User: The target is the 4-vinyl reductase 4VR domain-containing protein from Thermofilaceae.

Target sequence: MVDLLKDKVAEALKMYREISSKALSGEIEPNPPQNDYSILDLLASERPTFQLVNPEDPVYVSSFRLLRWSEPVDLGQKTFNIVLFTAGRVLGENAVEHGLIKNLDDLVEFALNQRLGIYDIVSADDSSVVINVYESISSSGIPNIGRTVCHFERGFLTAVFSKLYKRRVTVEETHCWGTGYSFDRFEIKISDVSV

Starting minibinder: DDKIKEQQKEIWEFLRPKYKAFAKAQGGEEEELFDELDAKMDFDDPKQHEKFKKVIKLLAIGVLNPDKFKELLEKAIKILD

Here is the predicted structure of the unmutated complex.
């Protein structure tokens, strides 16, 4: 089962790398903003690779998003981003502390096993890491709502890289389904400040 | 109000078949508990808005933690009592 998922991920990566490359070069334009979306549009997902192995993946994704979207949508969206970020930090801190993520290969495998998405390390050096995420649990399938939404992932990556490198880290989401792309992209800056 | 009630009904109609299928995949007892939960949904109850939020949260947690799904279904049913 896990081997089938990894084989399907390898096939999907070829396609996703081509799509993201074309979007980054401007060959594929982002979808225009959609102002008339509903909560149901945010609960629908596009995760064909995960769904091949886990037919219940759509309800798994909807459940993840319901816990993170439905209550604050009505009352205070700015504080909601902080809640998501903090939840992600807790996951990332725990994953490193319990030895589940010791390096970048572990990060990719952890994200796959936890069904967070297909993480693709585009580049990595001592000060900078760039990661594309395909089939994101937070954003895959949502319309362009005019903003990035992957605050859980920003928190998760902040914690993982800060713990692994023992440095202050900042994470920016530069591309998102919520801004019209069919992938997410994170730029991770690892500072000289020890933590 | 009537707008919130109709929104919650729409959300439940979207989610119900997905949670039913998930419950069935967990087992016959879980499917029976889900059917009991579904039968107790009463969108005409004035307190339904808060009950619905709690029930949905429990179902979502149960899907994310399947080992707890049955326990969380039982809790959700009690909320609707």
């Amino acid at each position: 089962m896990v081997d089938l998922l990894k084989d399907k991920v390898a096939e999907a990566l070829k396609m996703y790398r081509e799509i993201s490359s074309k979007a980054l070069s401007g060959e594929i334009e982002p979808n225009p903003p959609q102002n008339d979306y509903s909560i149901l549009d945010l609960l629908a997902s596009e995760r064909p690779t995960f769904q091949l192995v886990n037919p219940e993946d759509p309800v798994y994704v909807s459940s993840f998003r319901l816990l993170r979207w439905s209550e604050p949508v009505d009352l205070g969206q700015k504080t909601f981003n902080i809640v998501l970020f903090t939840a992600g930090r807790v996951l990332g801190e725990n994953a490193v502390e319990h030895g589940l993520i010791k390096n970048l290969d572990d990060l990719v495998e952890f994200a796959l096993n936890q069904r967070l998405g297909i993480y693709d390390i585009v580049s990595a050096d001592d000060s900078s890491v760039v990661i594309n995420v395909y089939e994101s649990i937070s954003s895959s399938g949502i319309p362009n709502i005019g903003r990035t939404v992957c605050h859980f992932e920003r928190g998760f990556l902040t914690a993982v890289f800060s713990k692994l490198y023992k440095r202050r880290v900042t994470v920016e989401e530069t591309h998102c389904w919520g801004t019209g792309y069919s992938f997410d992209r994170f730029e991770i800056k690892i500072s000289d400040v020890s933590v | 109000d009537d707008k919130i009630k109709e929104q919650q009904k729409e959300i439940w109609e979207f989610l119900r078949p997905k949670y039913k299928a998930f419950a069935k995949a967990q087992g016959g007892e879980e499917e029976e508990l889900f059917d009991e939960l579904d039968a107790k949904m009463d969108f005409d109850d004035p307190k339904q808005h808060e009950k619905f939020k709690k029930v949905i949260k429990l179902l979502a947690i149960g899907v994310l933690n399947p080992d707890k799904f049955k326990e969380l279904l039982e809790k959700a049913i009690k909320i609707l009592d």

Advisor: All structures and binding effects discussed here are computed predictions, not experimental findings.

User: What do F14V and I61W do to the starting binder?

Advisor: Binder Phe14 rests against target Leu40 and Leu43, and binder Ile61 against target Leu67. The predicted effect is about neutral, so the parent stays. Val14 keeps only Leu40, while Trp61 still meets Leu67. New polar links, from binder Lys18 and Lys53 to target Ser62 and Asp74 respectively, may offset the lost packing.

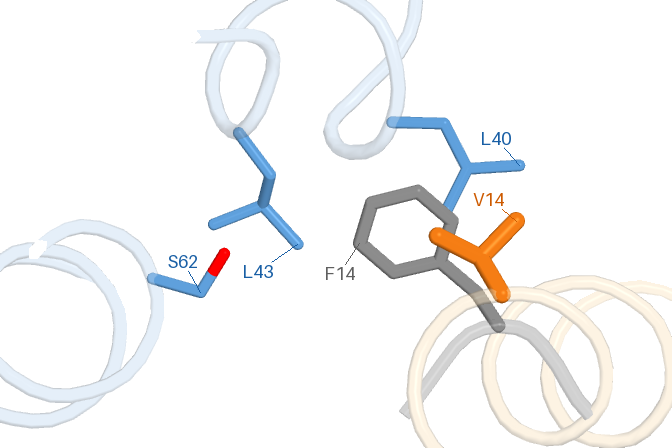
F14V beside target Leu40, Leu43 and Ser62, with the old side chain gray, the new one orange and target residues blue. Only one of the repeated predictions is pictured each time, with dashes for its possible hydrogen bonds; the description keeps to bonds found in a majority of the models.

User: What about A25R and Q26R?

Advisor: Neither Ala25 nor Gln26, on binder helix 1, has a lasting target contact. The pair is computed to be favorable, and this design becomes the parent. Both arginines form salt bridges with target Glu56. Their length and positive charge probably let them engage an acid that the shorter, neutral residues miss.

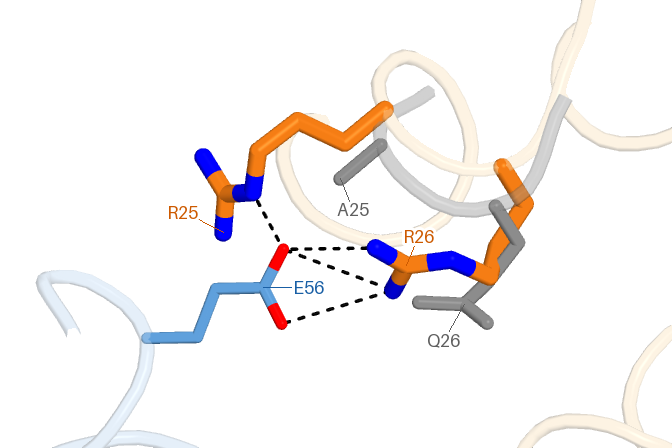
A25R and Q26R with target Glu56.

User: How do Y19T and A60W fare?

Advisor: Binder Tyr19 touches target Val59 and hydrogen-bonds to Ser63, while Ala60, on binder helix 3, sits against target Ser63 and Leu67. The predicted effect is strongly negative. No reliable bound arrangement emerges, so the new contacts are unknown. Tryptophan may overfill a tight space, and threonine may be too short to replace tyrosine.

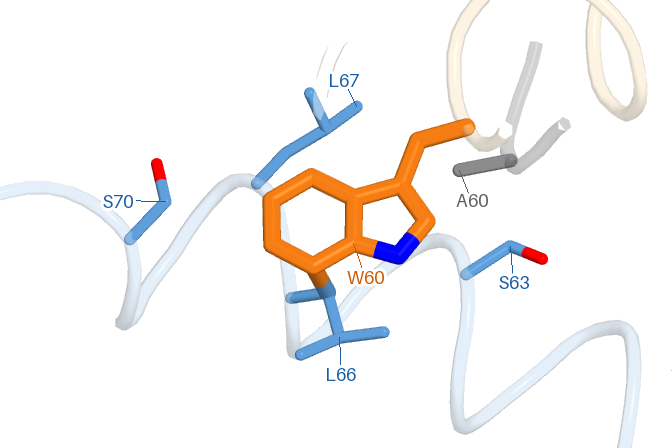
A60W among target Ser63, Leu66, Leu67 and Ser70.

User: And R26H, E30A and V63A?

Advisor: Binder Arg26 pairs with target Glu56, binder Glu30 has no stable target partner, and binder Val63 nestles among target Val59, Tyr60 and Ser63. This design is computed to be highly unfavorable. His26 loses the salt bridge, Ala30 stays off the target, and Ala63 only grazes valine's partners. Both the lost charge and the thinner packing could contribute.

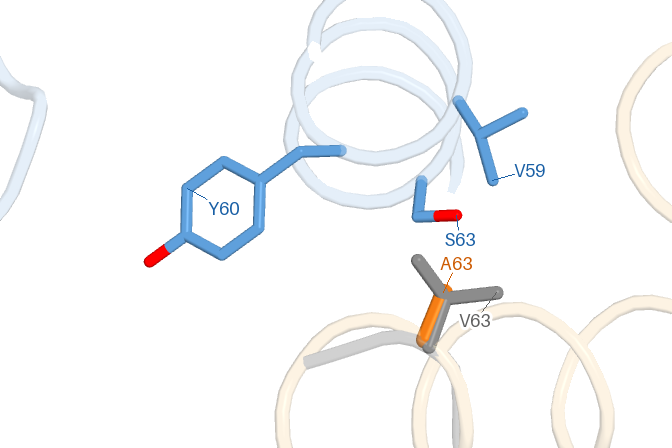
V63A with target Val59, Tyr60 and Ser63.

User: What happens with Q7Y, E10I and I11F?

Advisor: Binder Gln7 and Glu10 brush target Ile39 and Leu40 respectively, and binder Ile11 leans on Ile39. The mutations have a large negative predicted effect. Tyr7 settles against Ile39, Ile10 still skims Leu40, and Phe11 reaches target Ile39, Leu40, Leu43 and Leu66. Binder Ile56 loses Leu66, however, so the added bulk may displace existing packing.

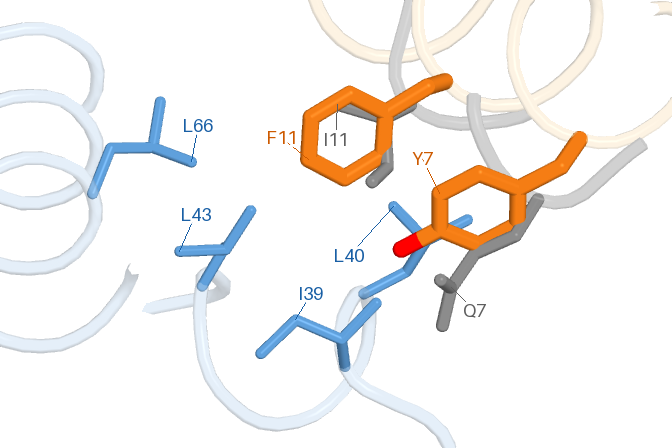
I11F and Q7Y near target Ile39, Leu40, Leu43 and Leu66.

User: How about F22H, K57Y and A60Q?

Advisor: Binder Phe22 lies against target Glu56. Binder Lys57 and Ala60 both touch target Leu67, with the alanine also meeting target Ser63. The combination is computed to be very unfavorable, and the binder cannot be placed with confidence. Crowding by the larger, polar Gln60 is plausible, though the other mutations may share the blame.

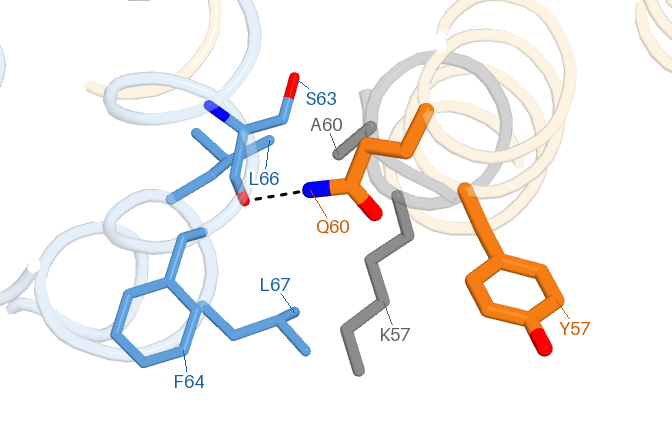
A60Q and K57Y beside target Ser63, Phe64, Leu66 and Leu67.

User: What do E30Q and K53R change?

Advisor: Binder Glu30 makes no regular target contact, while binder Lys53 forms a salt bridge with target Glu71. Predicted binding is essentially unchanged, and the parent is kept. Gln30 remains unengaged and Arg53 only brushes Glu71, suggesting that this particular bridge adds little.

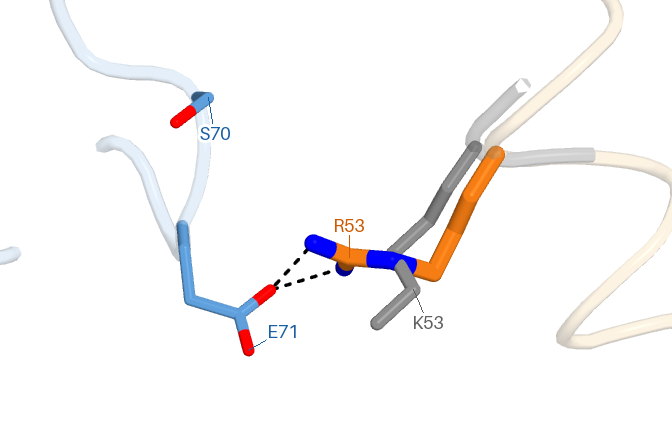
K53R near target Ser70 and Glu71.

User: What if R26H comes with K57A?

Advisor: Binder Arg26 bridges to target Glu56, and binder Lys57 lies along target Leu67. Here the predicted effect is sharply negative. His26 offers Glu56 a hydrogen bond instead, and Ala57 hardly reaches Leu67. Histidine is mostly uncharged and alanine lacks lysine's long hydrocarbon stem, so either loss could matter.

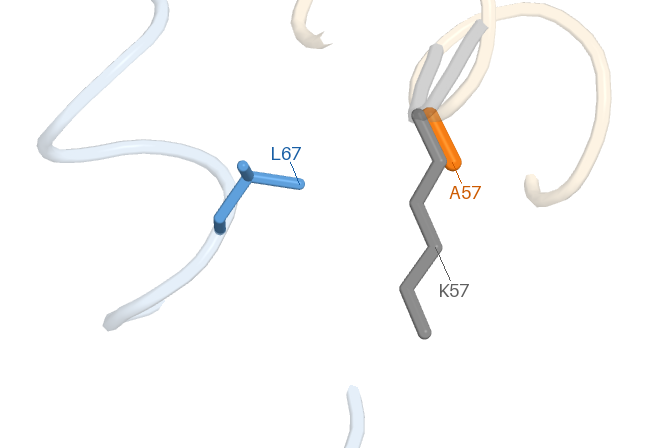
K57A beside target Leu67.

User: And I56V with L64A?

Advisor: Binder Ile56 contacts target Leu66, and binder Leu64 spans target Tyr60 and Leu67. Shortening both is computed to be strongly unfavorable. Val56 retains Leu66, but Ala64 keeps only a glancing contact with Tyr60, and binder Ile61 loses Leu67. Helix 3 probably sits less snugly, which new contacts from binder Ile4 and Ile11 do not appear to offset.

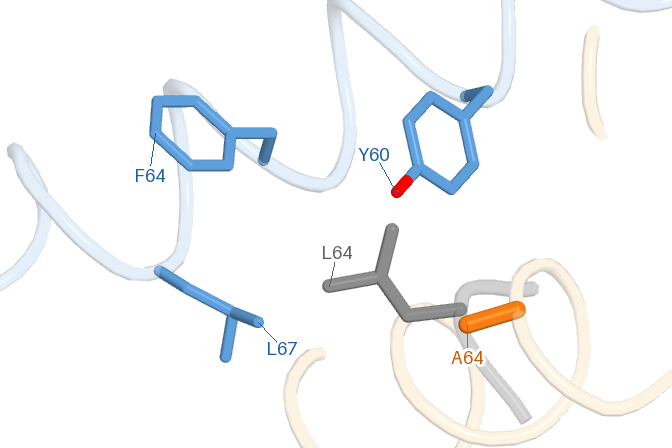
L64A with target Tyr60, Phe64 and Leu67.

User: What comes of K57R and A60V?

Advisor: Binder Lys57 and Ala60 share target Leu67, and the alanine also touches target Ser63. The predicted effect is negative by a wide margin. Arg57 finds no lasting target partner. Val60 adds target Leu66, but binder Ile56 loses that residue, and binder Ile61 and Leu64 lose Leu67. Even valine may be large enough to wedge the helices apart.

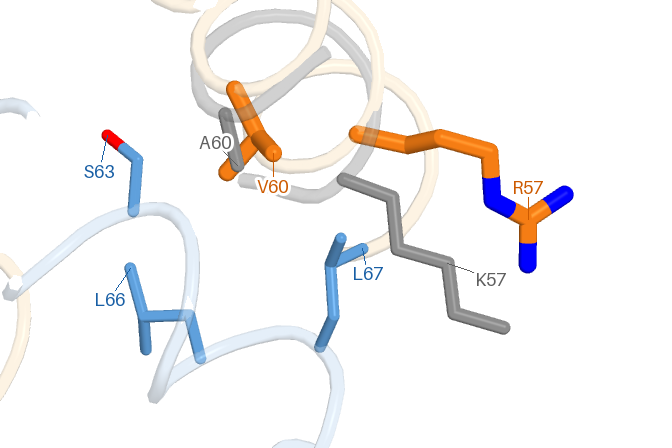
A60V and K57R near target Ser63, Leu66 and Leu67.

User: How does a design with I4R, I56L and A60E do?

Advisor: Binder Ile4 has no consistent target contact, binder Ile56 meets target Leu66, and binder Ala60 faces target Ser63 and Leu67. The design is computed to be very unfavorable. Its bound position is too uncertain to assign contacts. One possible cause is the cost of burying Glu60's charge beside the target's leucines.

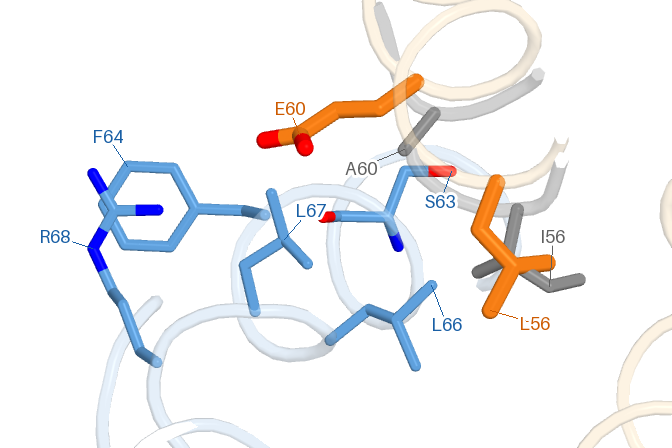
A60E and I56L with target Ser63, Phe64, Leu66, Leu67 and Arg68.

User: What about E10R and L64R?

Advisor: Binder Glu10 skims target Leu40, while binder Leu64 covers target Tyr60 and Leu67. A large negative effect is predicted. Arg10 rests more fully on Leu40 and Arg64 keeps Tyr60, but binder positions 61 and 64 both lose Leu67. A charged side chain probably suits this hydrophobic patch less well than leucine.

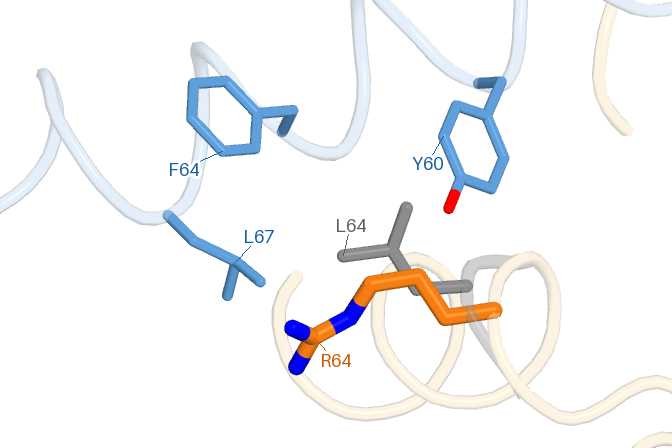
L64R beside target Tyr60, Phe64 and Leu67.

User: And E10K, I11V and V63M together?

Advisor: Binder Glu10 lightly touches target Leu40, binder Ile11 meets target Ile39, and binder Val63 contacts target Val59, Tyr60 and Ser63. These mutations are computed to be highly unfavorable. Lys10 remains marginal and Val11 shifts to Leu40. Met63 keeps valine's partners and extends to target Glu56, which loses its packing with binder Arg25 and its salt bridge with binder Arg26. Methionine may be intruding on that polar site.

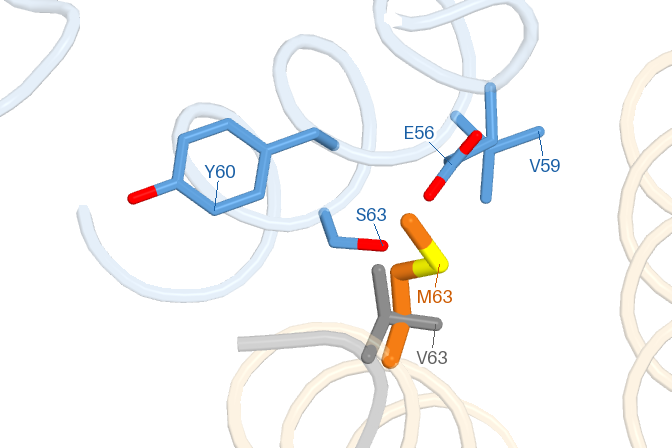
V63M among target Glu56, Val59, Tyr60 and Ser63.

User: What do A60S and L64P do?

Advisor: Binder Ala60 sits on target Ser63 and Leu67, and binder Leu64 on target Tyr60 and Leu67. The predicted effect is strongly negative. Ser60 keeps only Ser63, Pro64 keeps only Tyr60, and binder Ile61 also loses Leu67. Proline may distort the helix, and serine, though small, is a more polar neighbor for leucine.

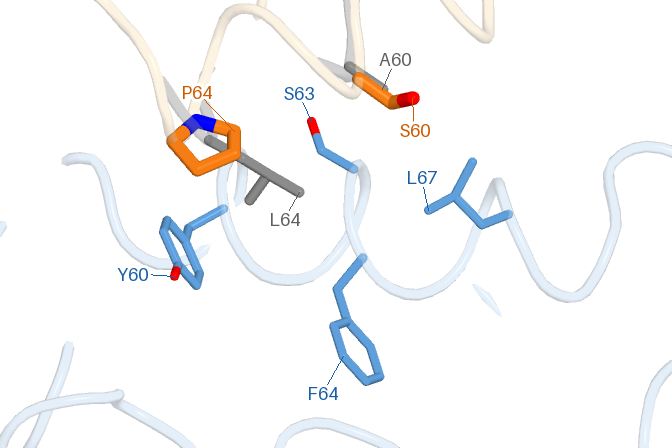
L64P and A60S with target Tyr60, Ser63, Phe64 and Leu67.

User: How about E32A and V55A?

Advisor: Neither Glu32 on binder helix 2 nor Val55 on binder helix 3 steadily contacts the target. The predicted effect is positive, making this design the parent. Neither alanine engages the target, and some packing by binder Leu15, Val63 and Leu64 disappears, so the contacts do not explain the gain.

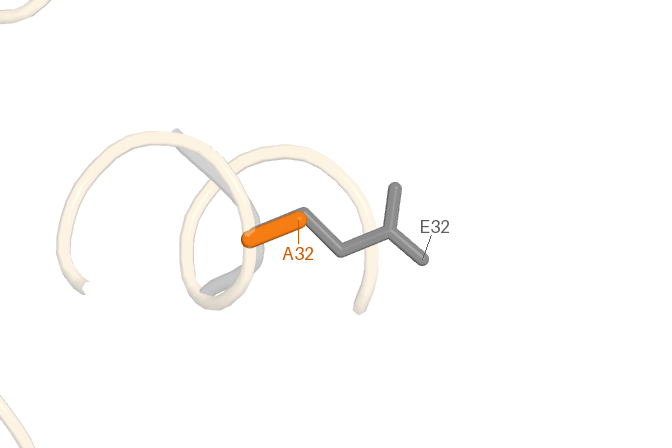
E32A, with no target residue near enough to be drawn.

User: And F22H with A60K?

Advisor: Binder Phe22 touches target Glu56, and binder Ala60 rests against target Ser63 and Leu67. The pair is computed to be strongly unfavorable, so the parent stays. No dependable complex emerges, perhaps because lysine is too long and charged for the alanine's space, though the histidine may also contribute.

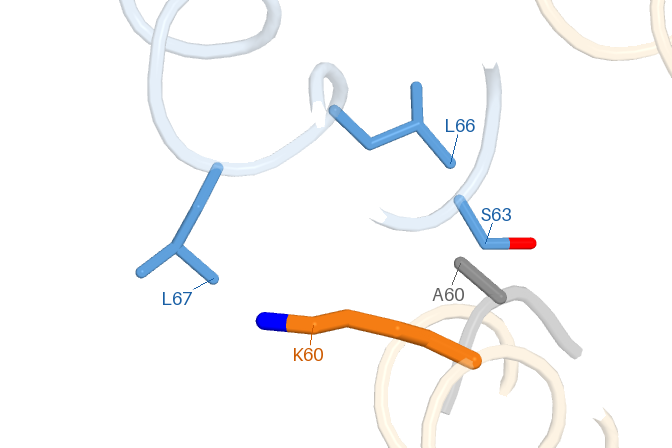
A60K beside target Ser63, Leu66 and Leu67.

User: What happens with Q7E, I11L and R25N?

Advisor: In this parent, binder Gln7 touches target Ile39, binder Ile11 touches target Ile39 and Leu40, and binder Arg25 forms a salt bridge with target Glu56. The design is computed to be favorable and is carried forward. Glu7 leaves Ile39, Leu11 grazes target Leu40, Leu43 and Leu66, and Asn25 hydrogen-bonds to Glu56. With binder Arg26 still supplying a salt bridge, a neutral partner may suffice at 25, but these lighter contacts leave the improvement unexplained.

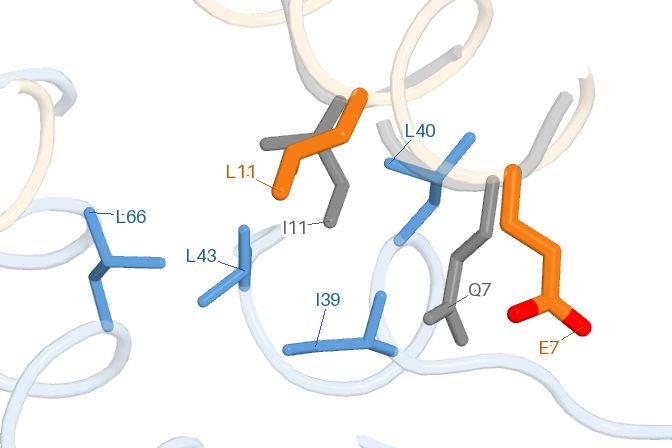
I11L and Q7E near target Ile39, Leu40, Leu43 and Leu66.

User: Which design is best overall?

Advisor: The best design carries Q7E, I11L, A25N, Q26R, E32A and V55A, and is computed to be far more favorable than the start.

Final sequence: DDKIKEEQKELWEFLRPKYKAFAKNRGGEEEALFDELDAKMDFDDPKQHEKFKKAIKLLAIGVLNPDKFKELLEKAIKILD

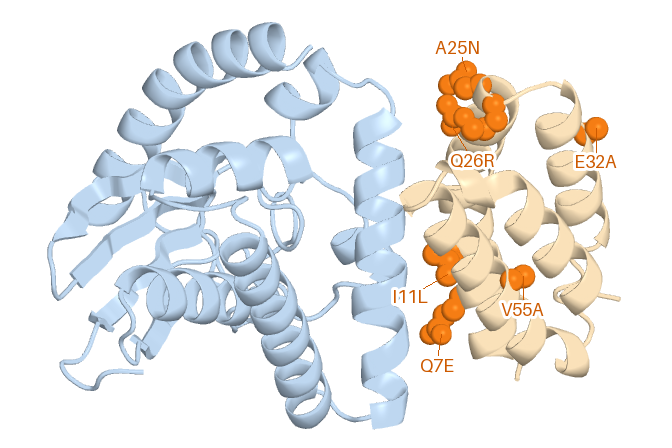
The final complex, with the target pale blue, the binder pale orange and side chains that differ from the start as orange spheres.

User: What does this target want from a binder?

Advisor: The predictions favor a close, largely hydrophobic fit along the target helix bearing Val59, Tyr60, Ser63, Leu66 and Leu67. On binder helix 3, that means a tiny Ala60, a compact Val63 and aliphatic side chains at 56, 61 and 64, with Lys57 touching target Leu67 and pairing with target Glu71.

On binder helix 1, the best design keeps Phe14 against target Leu40 and Leu43, and Tyr19 hydrogen-bonded to target Ser63. For target Glu56, the predictions favor a positive Arg26 with a hydrogen-bond donor beside it at binder position 25.

They disfavor designs that put bulk or polarity at binder position 60, resize Val63, or replace Arg26, Lys57 or Leu64. Since the mutations come in groups, each single-residue preference remains an inference.